Engineer: A lone lysine stands among three phenylalanines on a strand of our target, a bacterial YqgE/AlgH family protein, and a 63-residue minibinder is modelled alongside it.

The target sequence is: MRASSSETSSGSDSLAGSLLLAHPSLKEATFRRTAILLSNHDAEGAMGVVLNRPMRRVLSELGGDFALGPLAKVPLFCGGPVEPRQLLLCAWRPHTDQDGFKLFFGVSPEKATELVGEADVHLRAFLGYAGWTGGQLESELARETWVVSDLVPDLLTQTADEGLWRHVLGGIDPHWKLMAGEPDEPSRN

The starting binder is: MSKYRLTLEIFGYEIIVDIEPAEPDDPDARNGKRIRVRVRSDRGGSFMRTVRRELEESRRRQR

Co-folded model of the target and the binder:
């Protein structure tokens, strides 16, 4: 069963703008307990970033143009295993005239500099991303590797670790919240 | 729950996600919600090809 998912008014099957939540049974270290924002999904594949793996570092630690600039304190996150040195700058802010938020995904350093001065704007820098070839995501969905969720208004104001994954899963169905709280080592029960 | 909008701006594409409560018998409802996704762009060509190109350009600038 699929939870909430994005759906176009024109009937497209794209999952762009959805969250993929690792199924609680996924134990593979790269993706266990991850929440992935899909930036795009079409017949040629899909791409997203893992939202909830903070590196506990800031952008200035990459050196170069970031060492002393206005983006120096932007927190670093591990965005996924593909191109692990590829930097993706993301910014978000609440809408002013309705509930929800706007997310700028993959902005240039120049654009990020313009945004960082705004009072309600928050930035994250992701190193690497998650990627799927054509048909791959669909196959993984058929095997229930991922739970699909809509975006939630408090997505980027929650904790930025496994708590985010638990939070979003629990919002879909209470039984997910129970399963998401279980330790990975059931033999120790 | 109230209606809310999430807007994604991704390499020249704008994805607008509107989420609102669904009527109880709505055949399109998922978990009591109706979700509508619109994609707007002034770019031609494949979305994935555009994203891959932008990521490659960004990588080159970081070298």
């Amino acid at each position: 069963m699929r939870a909430s998912s994005s759906e176009t008014s024109s009937g497209s099957d794209s999952l762009a703008g959805s969250l993929l939540l690792a199924h609680p049974s996924l134990k593979e270290a790269t993706f266990r307990r991850t929440a992935i924002l899909l930036s795009n999904h079409d017949a040629e594949g899909a791409m997203g970033v893992v939202l909830n793996r903070p590196m506990r570092r800031v952008l200035s630690e990459l050196g170069g143009d970031f060492a002393l600039g206005p983006l120096a304190k932007v927190p670093l996150f591990c965005g996924g295993p593909v191109e692990p040195r590829q930097l993706l700058l993301c910014a978000w802010r609440p809408h002013t005239d309705q509930d929800g938020f706007k997310l700028f995904f993959g902005v240039s350093p120049e654009k990020a500099t313009e945004l960082v001065g705004e009072a309600d704007v928050h930035l994250r820098a992701f190193l690497g991303y998650a990627g799927w070839t054509g048909g791959q995501l669909e196959s993984e969905l058929a095997r229930e590797t991922w739970v699909v969720s809509d975006l939630v208004p408090d997505l980027l104001t929650q904790t930025a670790d496994e708590g985010l994954w638990r939070h979003v899963l629990g919002g879909i169905d209470p039984h997910w919240k129970l399963m998401a709280g279980e330790p990975d080592e059931p033999s120790r029960n | 729950m109230s209606k809310y909008r999430l807007t994604l701006e991704i390499f020249g594409y704008e994805i607008i996600v509107d989420i609102e409560p669904a009527e109880p018998d709505d055949p399109d409802a998922r978990n009591g919600k109706r979700i509508r996704v619109r994609v707007r762009s002034d770019r031609g060509g494949s979305f994935m090809r555009t994203v891959r190109r932008e990521l490659e350009e960004s990588r080159r600038r970081q070298r």

How do they fit together?

Analyst: Every structure and binding outcome here is a computed judgment, not a measurement. The binder's first strand pairs with the target strand carrying that lysine, K102, while its helix lies across target N40, M47 and L88. The starting binder is our reference until a variant outranks it.

Engineer: What happens to binding when the binder carries I10R?

Analyst: Binding probably deteriorates. I10, on the binder's first strand, rests against target S39 and F105. The arginine variant has no reliable predicted placement, so its contacts are unknown. A long, charged side chain is likely a poor substitute for a compact hydrophobic one in this spot.

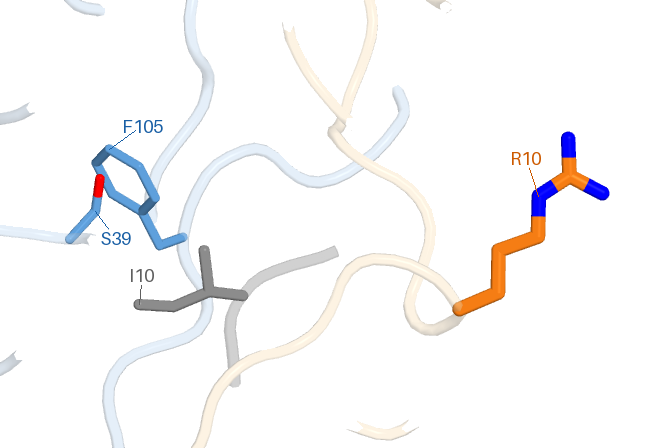
Binder swap I10R beside target S39 and F105, with the old side chain gray, the new one orange and target residues blue. Here and below, any dashes link polar atoms that lie close in one sampled model; a bond that most other predictions lack is treated as absent in the text.

Engineer: Is binding preserved in the R59H variant?

Analyst: No, it's predicted to be reduced. R59, on the binder's helix, only grazes target E83 and Q86, and with histidine the binder's position becomes uncertain. Histidine is shorter and mostly neutral, so it may forfeit an attraction to the acidic E83.

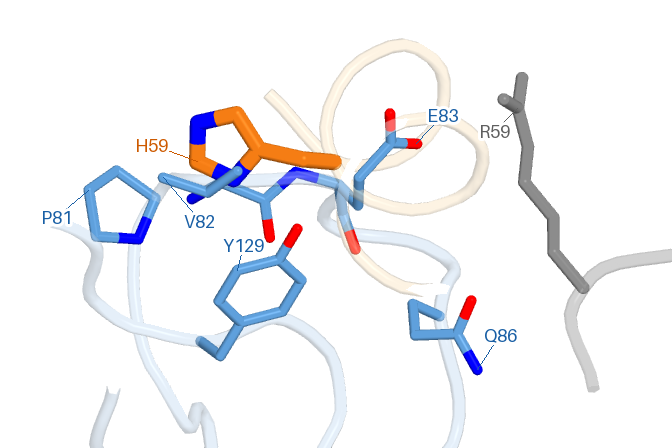
Binder swap R59H with target E83, Q86 and Y129.

Engineer: Is R59Y a gain-of-affinity swap?

Analyst: No, it reduces predicted affinity. Again no dependable arrangement emerges. Tyrosine and histidine both replace a flexible, positive side chain with a ring, which suggests that charge or reach matters near target E83, although arginine's faint contacts don't establish that.

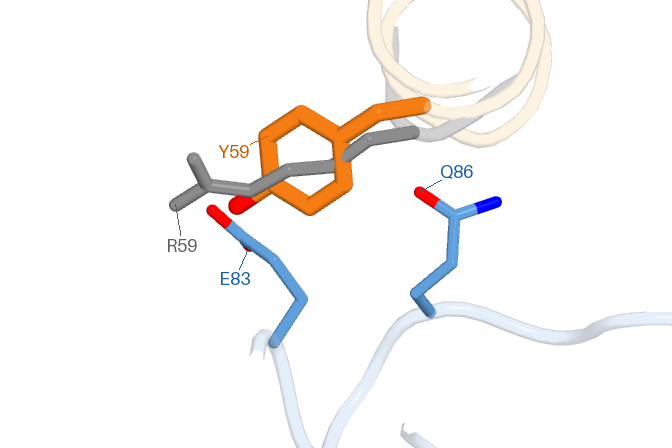
Binder swap R59Y with target E83 and Q86.

Engineer: If we swap in L55Y, does the binder hold onto the target any differently?

Analyst: Yes, it's expected to lose hold. L55, on the binder's helix, nestles among target M47, Q86, L88 and Y129, a largely hydrophobic patch. The tyrosine variant can't be placed with confidence. Its ring may be too bulky, and burying its hydroxyl could add a cost.

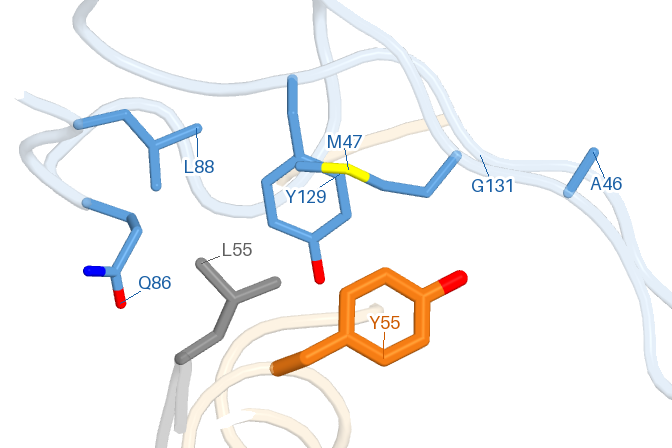
Binder swap L55Y with target M47, Q86, L88 and Y129.

Engineer: Does the R30F variant enhance binding?

Analyst: No, computed binding is essentially unaltered. Neither side chain makes a lasting target contact from this binder loop. Elsewhere, binder L8 loses touch with target G17 and L151, and binder I19 with target D150, at no evident cost. The swap isn't kept.

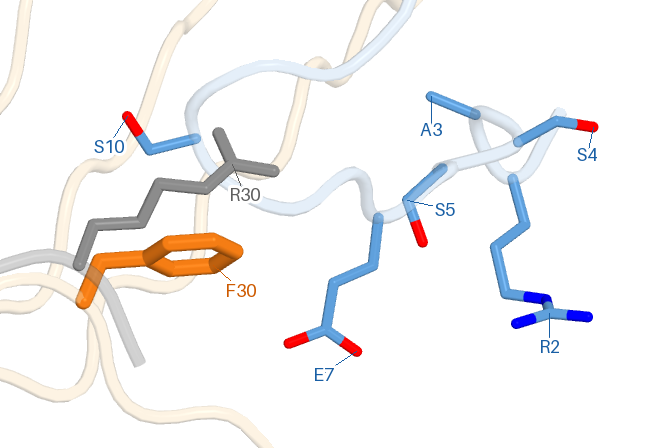
Binder swap R30F with target R2, A3, S4, S5, E7 and S10.

Engineer: What happens to binding with L55F?

Analyst: It probably weakens. Leucine's fit against target M47, L88 and Y129 gives way to an uncertain placement. Phenylalanine lacks tyrosine's hydroxyl and still ranks below the reference, so the likelier trouble with both is the size and flat shape of the ring.

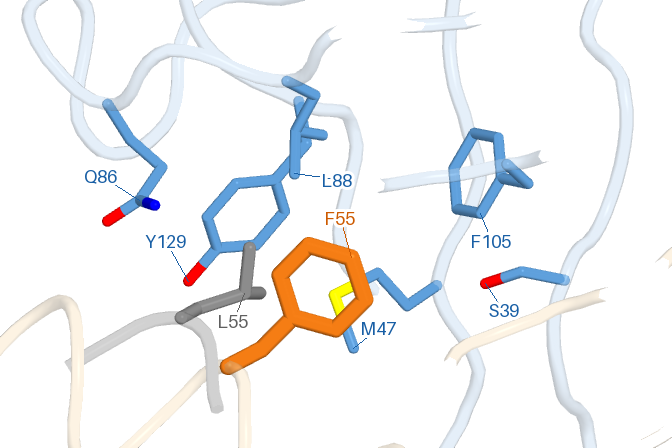
Binder swap L55F with target M47, Q86, L88, F105 and Y129.

Engineer: Does the Y4K variant preserve binding?

Analyst: No, predicted binding falls. Y4, early in the binder's first strand, lies against target D99 and P153 and hydrogen-bonds to the backbone of target L151. Lysine might seem a partner for D99, but no trustworthy complex results. The ring's packing and the hydrogen bond plausibly outweigh an added charge.

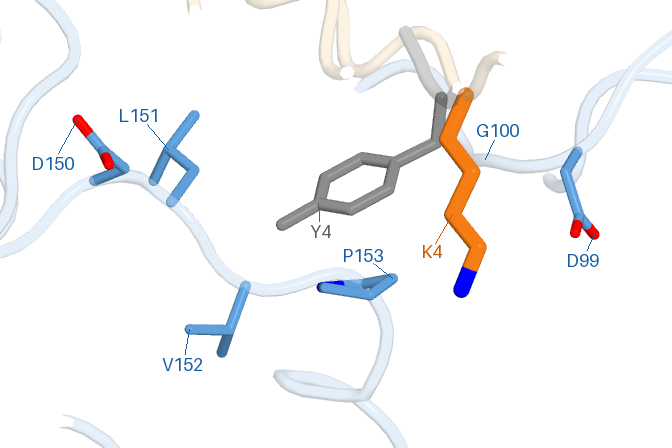
Binder swap Y4K with target D99, L151 and P153.

Engineer: Does Q62R bring a gain in affinity?

Analyst: No, modelled affinity is about the same. Q62, near the end of the binder's helix, touches target L87 and hydrogen-bonds to its backbone. Arginine forms a salt bridge with target E83 instead, while binder I19 slips off target D150. One polar interaction seems to compensate for the other, and the reference stands.

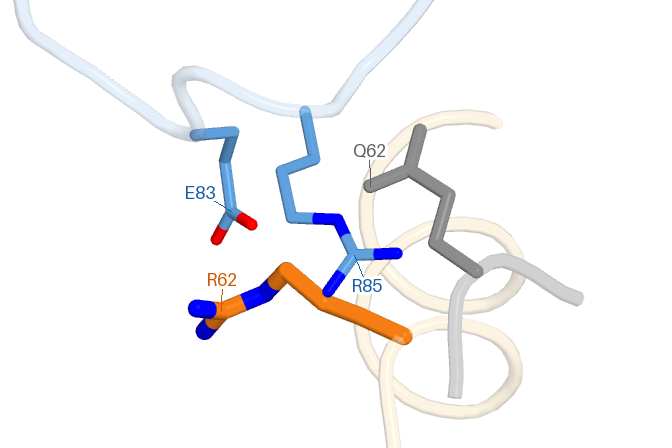
Binder swap Q62R with target E83 and R85.

Engineer: With E14K, does the binder hold on any differently?

Analyst: Yes, its grip is predicted to loosen. E14, on the binder's second strand, only brushes target K102, and the lysine variant has no well-defined position. Reversing the charge may turn a mild attraction to K102 into repulsion, since charges interact even without close packing.

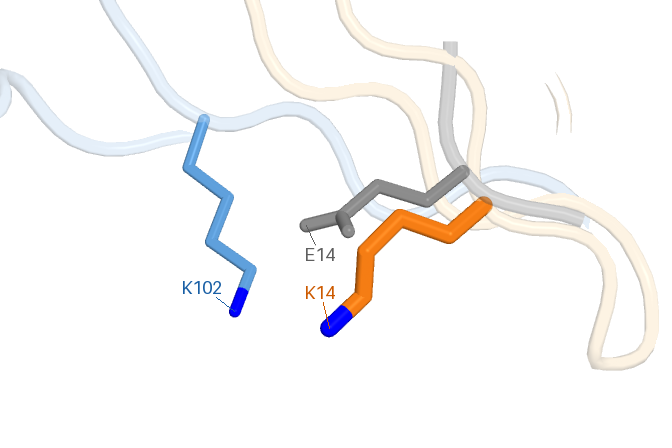
Binder swap E14K with target K102.

Engineer: Does the L6I variant enhance binding?

Analyst: Yes, it greatly enhances predicted binding and becomes the reference. L6, on the binder's first strand, sits against target G100, F101 and L151. Isoleucine keeps F101 and L151 and trades G100 for V152, which binder Y4 now touches too. Meanwhile, binder L8 leaves target G17, binder I19 leaves target D150, and binder R52 loses its salt bridge to target E44.

Those exchanges don't obviously explain so large a gain. Isoleucine branches next to the backbone and favors strand conformations, so it may steady the pairing with the target while staying just as hydrophobic.

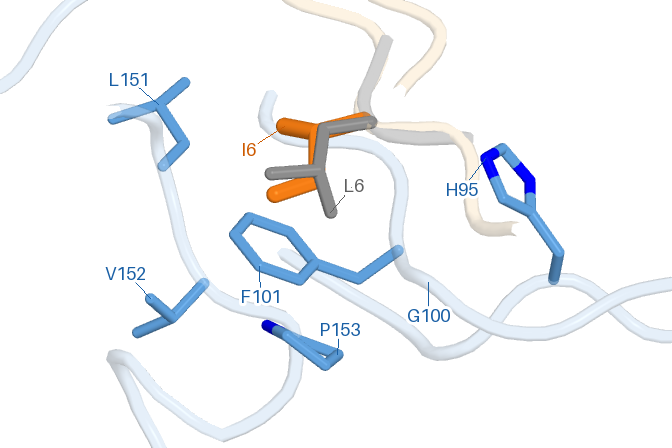
Binder swap L6I with target G100, F101, L151 and V152.

Engineer: What happens when the binder also carries S58L?

Analyst: Binding probably improves, and the reference now carries L6I+S58L. Before the swap, this helix serine lightly touches target Q86 and L87. Leucine skims target Q86, L88, G106 and S108. Binder S46 gains a hydrogen bond to target D42, while binder M48 and L55 lose packing against target N40 and Q86, respectively. Leucine suits helices better than serine and may cover the interface's rim, but such light contacts leave the cause uncertain.

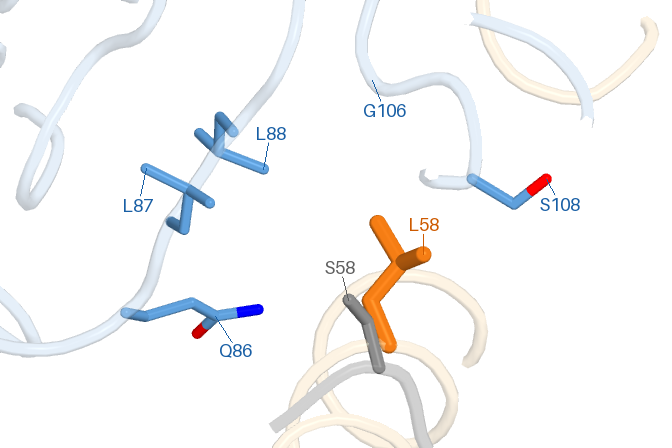
Binder swap S58L with target Q86, L87, L88, G106 and S108.

Engineer: Is binding preserved in the F47V variant?

Analyst: No, it's expected to drop. Early in the binder's helix, either residue leans on target N40 and makes a backbone hydrogen bond to target D42. The variant even adds a hydrogen bond from binder Y13 to the target's S39 backbone, and a salt bridge from binder E14 to target K102. The contacts don't explain the drop, though valine's smaller surface and weaker helix preference might.

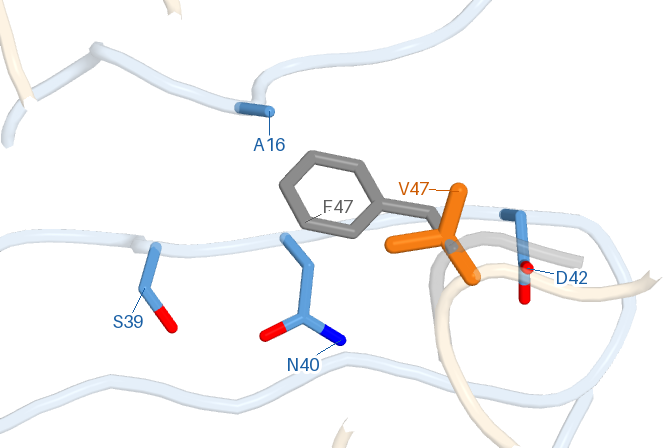
Binder swap F47V with target A16, S39, N40 and D42.

Engineer: Is Q62F a gain-of-affinity swap?

Analyst: No, it sharply reduces predicted affinity. Phenylalanine lies against the target's L62, F66 and L87, but cannot make glutamine's hydrogen bond to the L87 backbone. Binder R61 gains contacts with target P109 and E110, and binder L55 regains target Q86. At the helix's other end, binder S46 and M48 lose their hydrogen bonds to target D42, and binder R49 stops packing against target E44. Accommodating the ring may shift the whole helix.

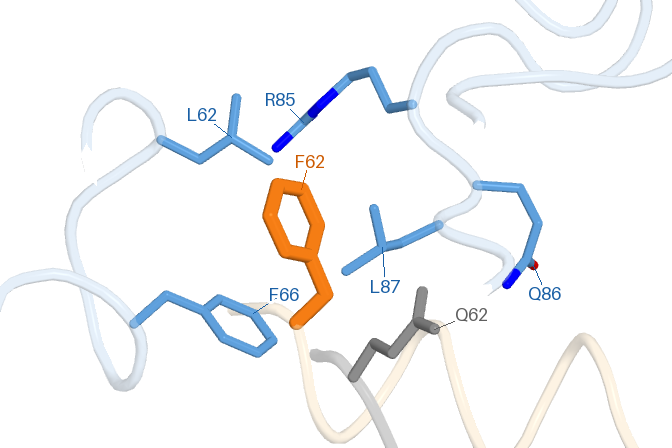
Binder swap Q62F with target L62, F66 and L87.

Engineer: If we swap in Q62H, does the hold change?

Analyst: Yes, the modelled hold weakens. Histidine touches target L87 and P109, and binder R61 forms a salt bridge with target E110, but the hydrogen bond to L87 is gone again. Both rings may lose that bond without adequate compensation, whereas arginine, in the starting binder, reaches target E83 instead.

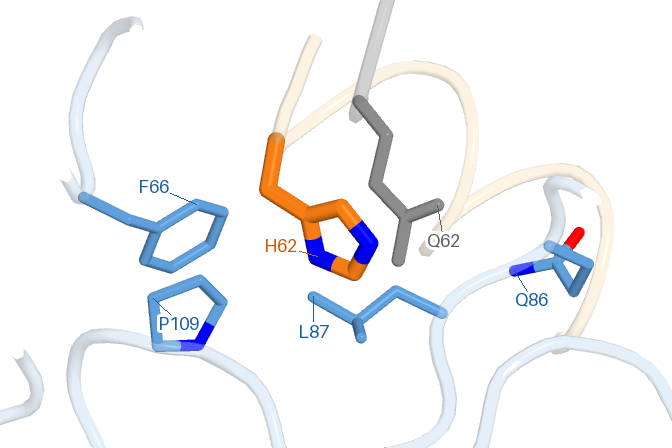
Binder swap Q62H with target F66, Q86, L87 and P109.

Engineer: Does the F47Y variant enhance binding?

Analyst: No, it lowers computed binding. Tyrosine keeps the contact with target N40, adds packing and a hydrogen bond at target S39, and loses the backbone bond to target D42. Binder S46 also loses its bond to D42, and binder M48 and V51 come away from target M47. New packing at target N40, D42 and Q86 apparently doesn't compensate. The hydroxyl may make its bond at the price of unseating its neighbors.

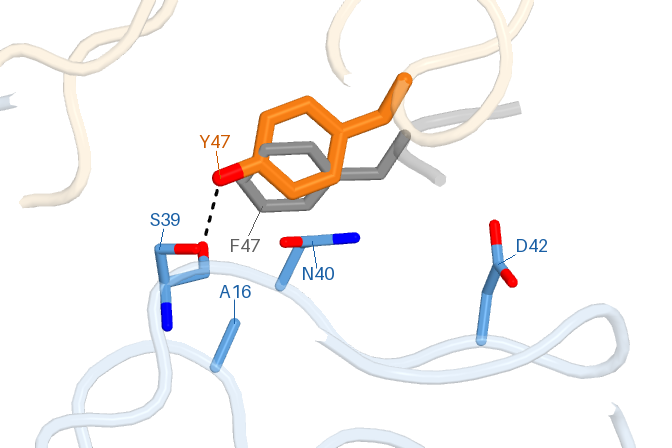
Binder swap F47Y with target A16, S39, N40 and D42.

Engineer: What happens to binding when the present reference carries R30F?

Analyst: It probably stays level. In this reference, binder R30 forms a salt bridge with target D150, and phenylalanine exchanges that for packing against target I172. With the same outcome in both backgrounds, this loop position seems to contribute little either way. Arginine stays.

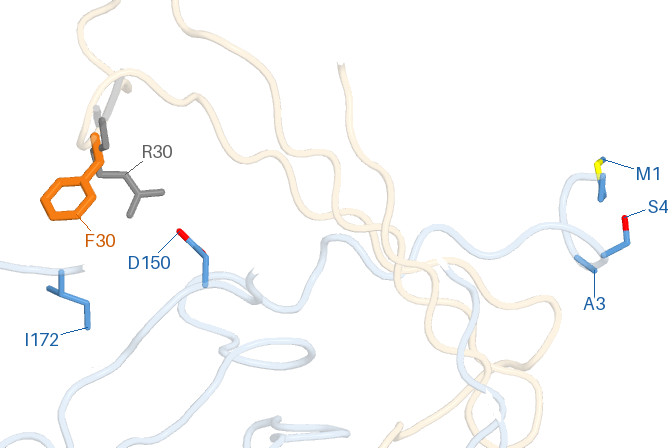
Binder swap R30F with target D150 and I172.

Engineer: Is binding preserved with I10V?

Analyst: Yes, it's predicted to be essentially preserved. Valine meets target S39 and F105 just as isoleucine does. Set beside the arginine result, this suggests that a branched, hydrophobic side chain matters more than its exact length. The reference keeps isoleucine.

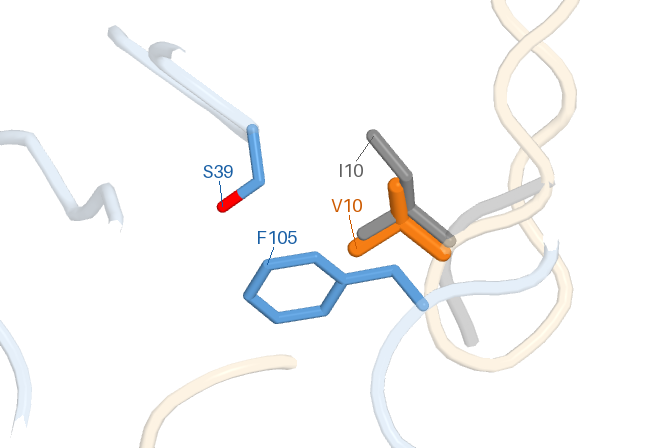
Binder swap I10V with target S39 and F105.

Engineer: Does I19P raise affinity?

Analyst: No, expected affinity declines. I19, on the binder's second strand, rests on target P153 in the reference. Proline makes no persistent contact, and binder R5 loses its packing against target Q98. Proline also lacks a backbone amide hydrogen, so it may disturb the binder's own sheet.

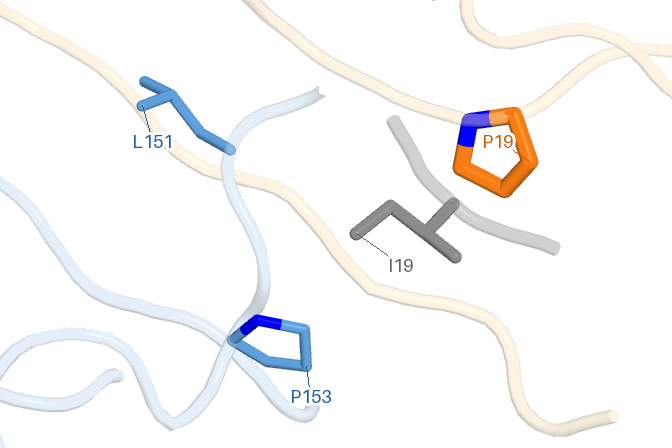
Binder swap I19P with target L151 and P153.

Engineer: Which variant ranks highest overall?

Analyst: L6I+S58L, which ranks far above the start and has a confidently predicted interface.

Its sequence is: MSKYRITLEIFGYEIIVDIEPAEPDDPDARNGKRIRVRVRSDRGGSFMRTVRRELEELRRRQR

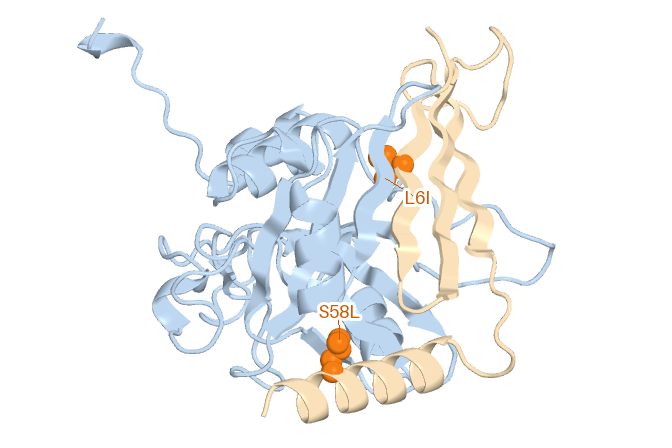
The whole L6I+S58L complex, with the target pale blue, the binder pale orange and the swapped side chains as orange spheres.

Engineer: So what does this target want from a binder?

Analyst: The predictions favor a strand whose backbone pairs with target D99 through F105, with binder E9 meeting the charge of target K102. Along that strand they favor tyrosine at 4 against target P153, isoleucine at 6 against target F101 and L151, and isoleucine or valine at 10 beside target F105.

On the binder's helix, they favor phenylalanine at 47 by target N40, leucine at 55 among target M47, L88 and Y129, and leucine over serine at 58. The helix's end does best with long polar side chains: arginine at 59, which forms a salt bridge with target E83 in the final complex, and glutamine at 62 for the backbone of target L87, with arginine comparable in the starting binder.

They disfavor rings at binder positions 55, 59 and 62, valine or tyrosine at 47, positive charge at 4, 10 and 14, and proline at 19.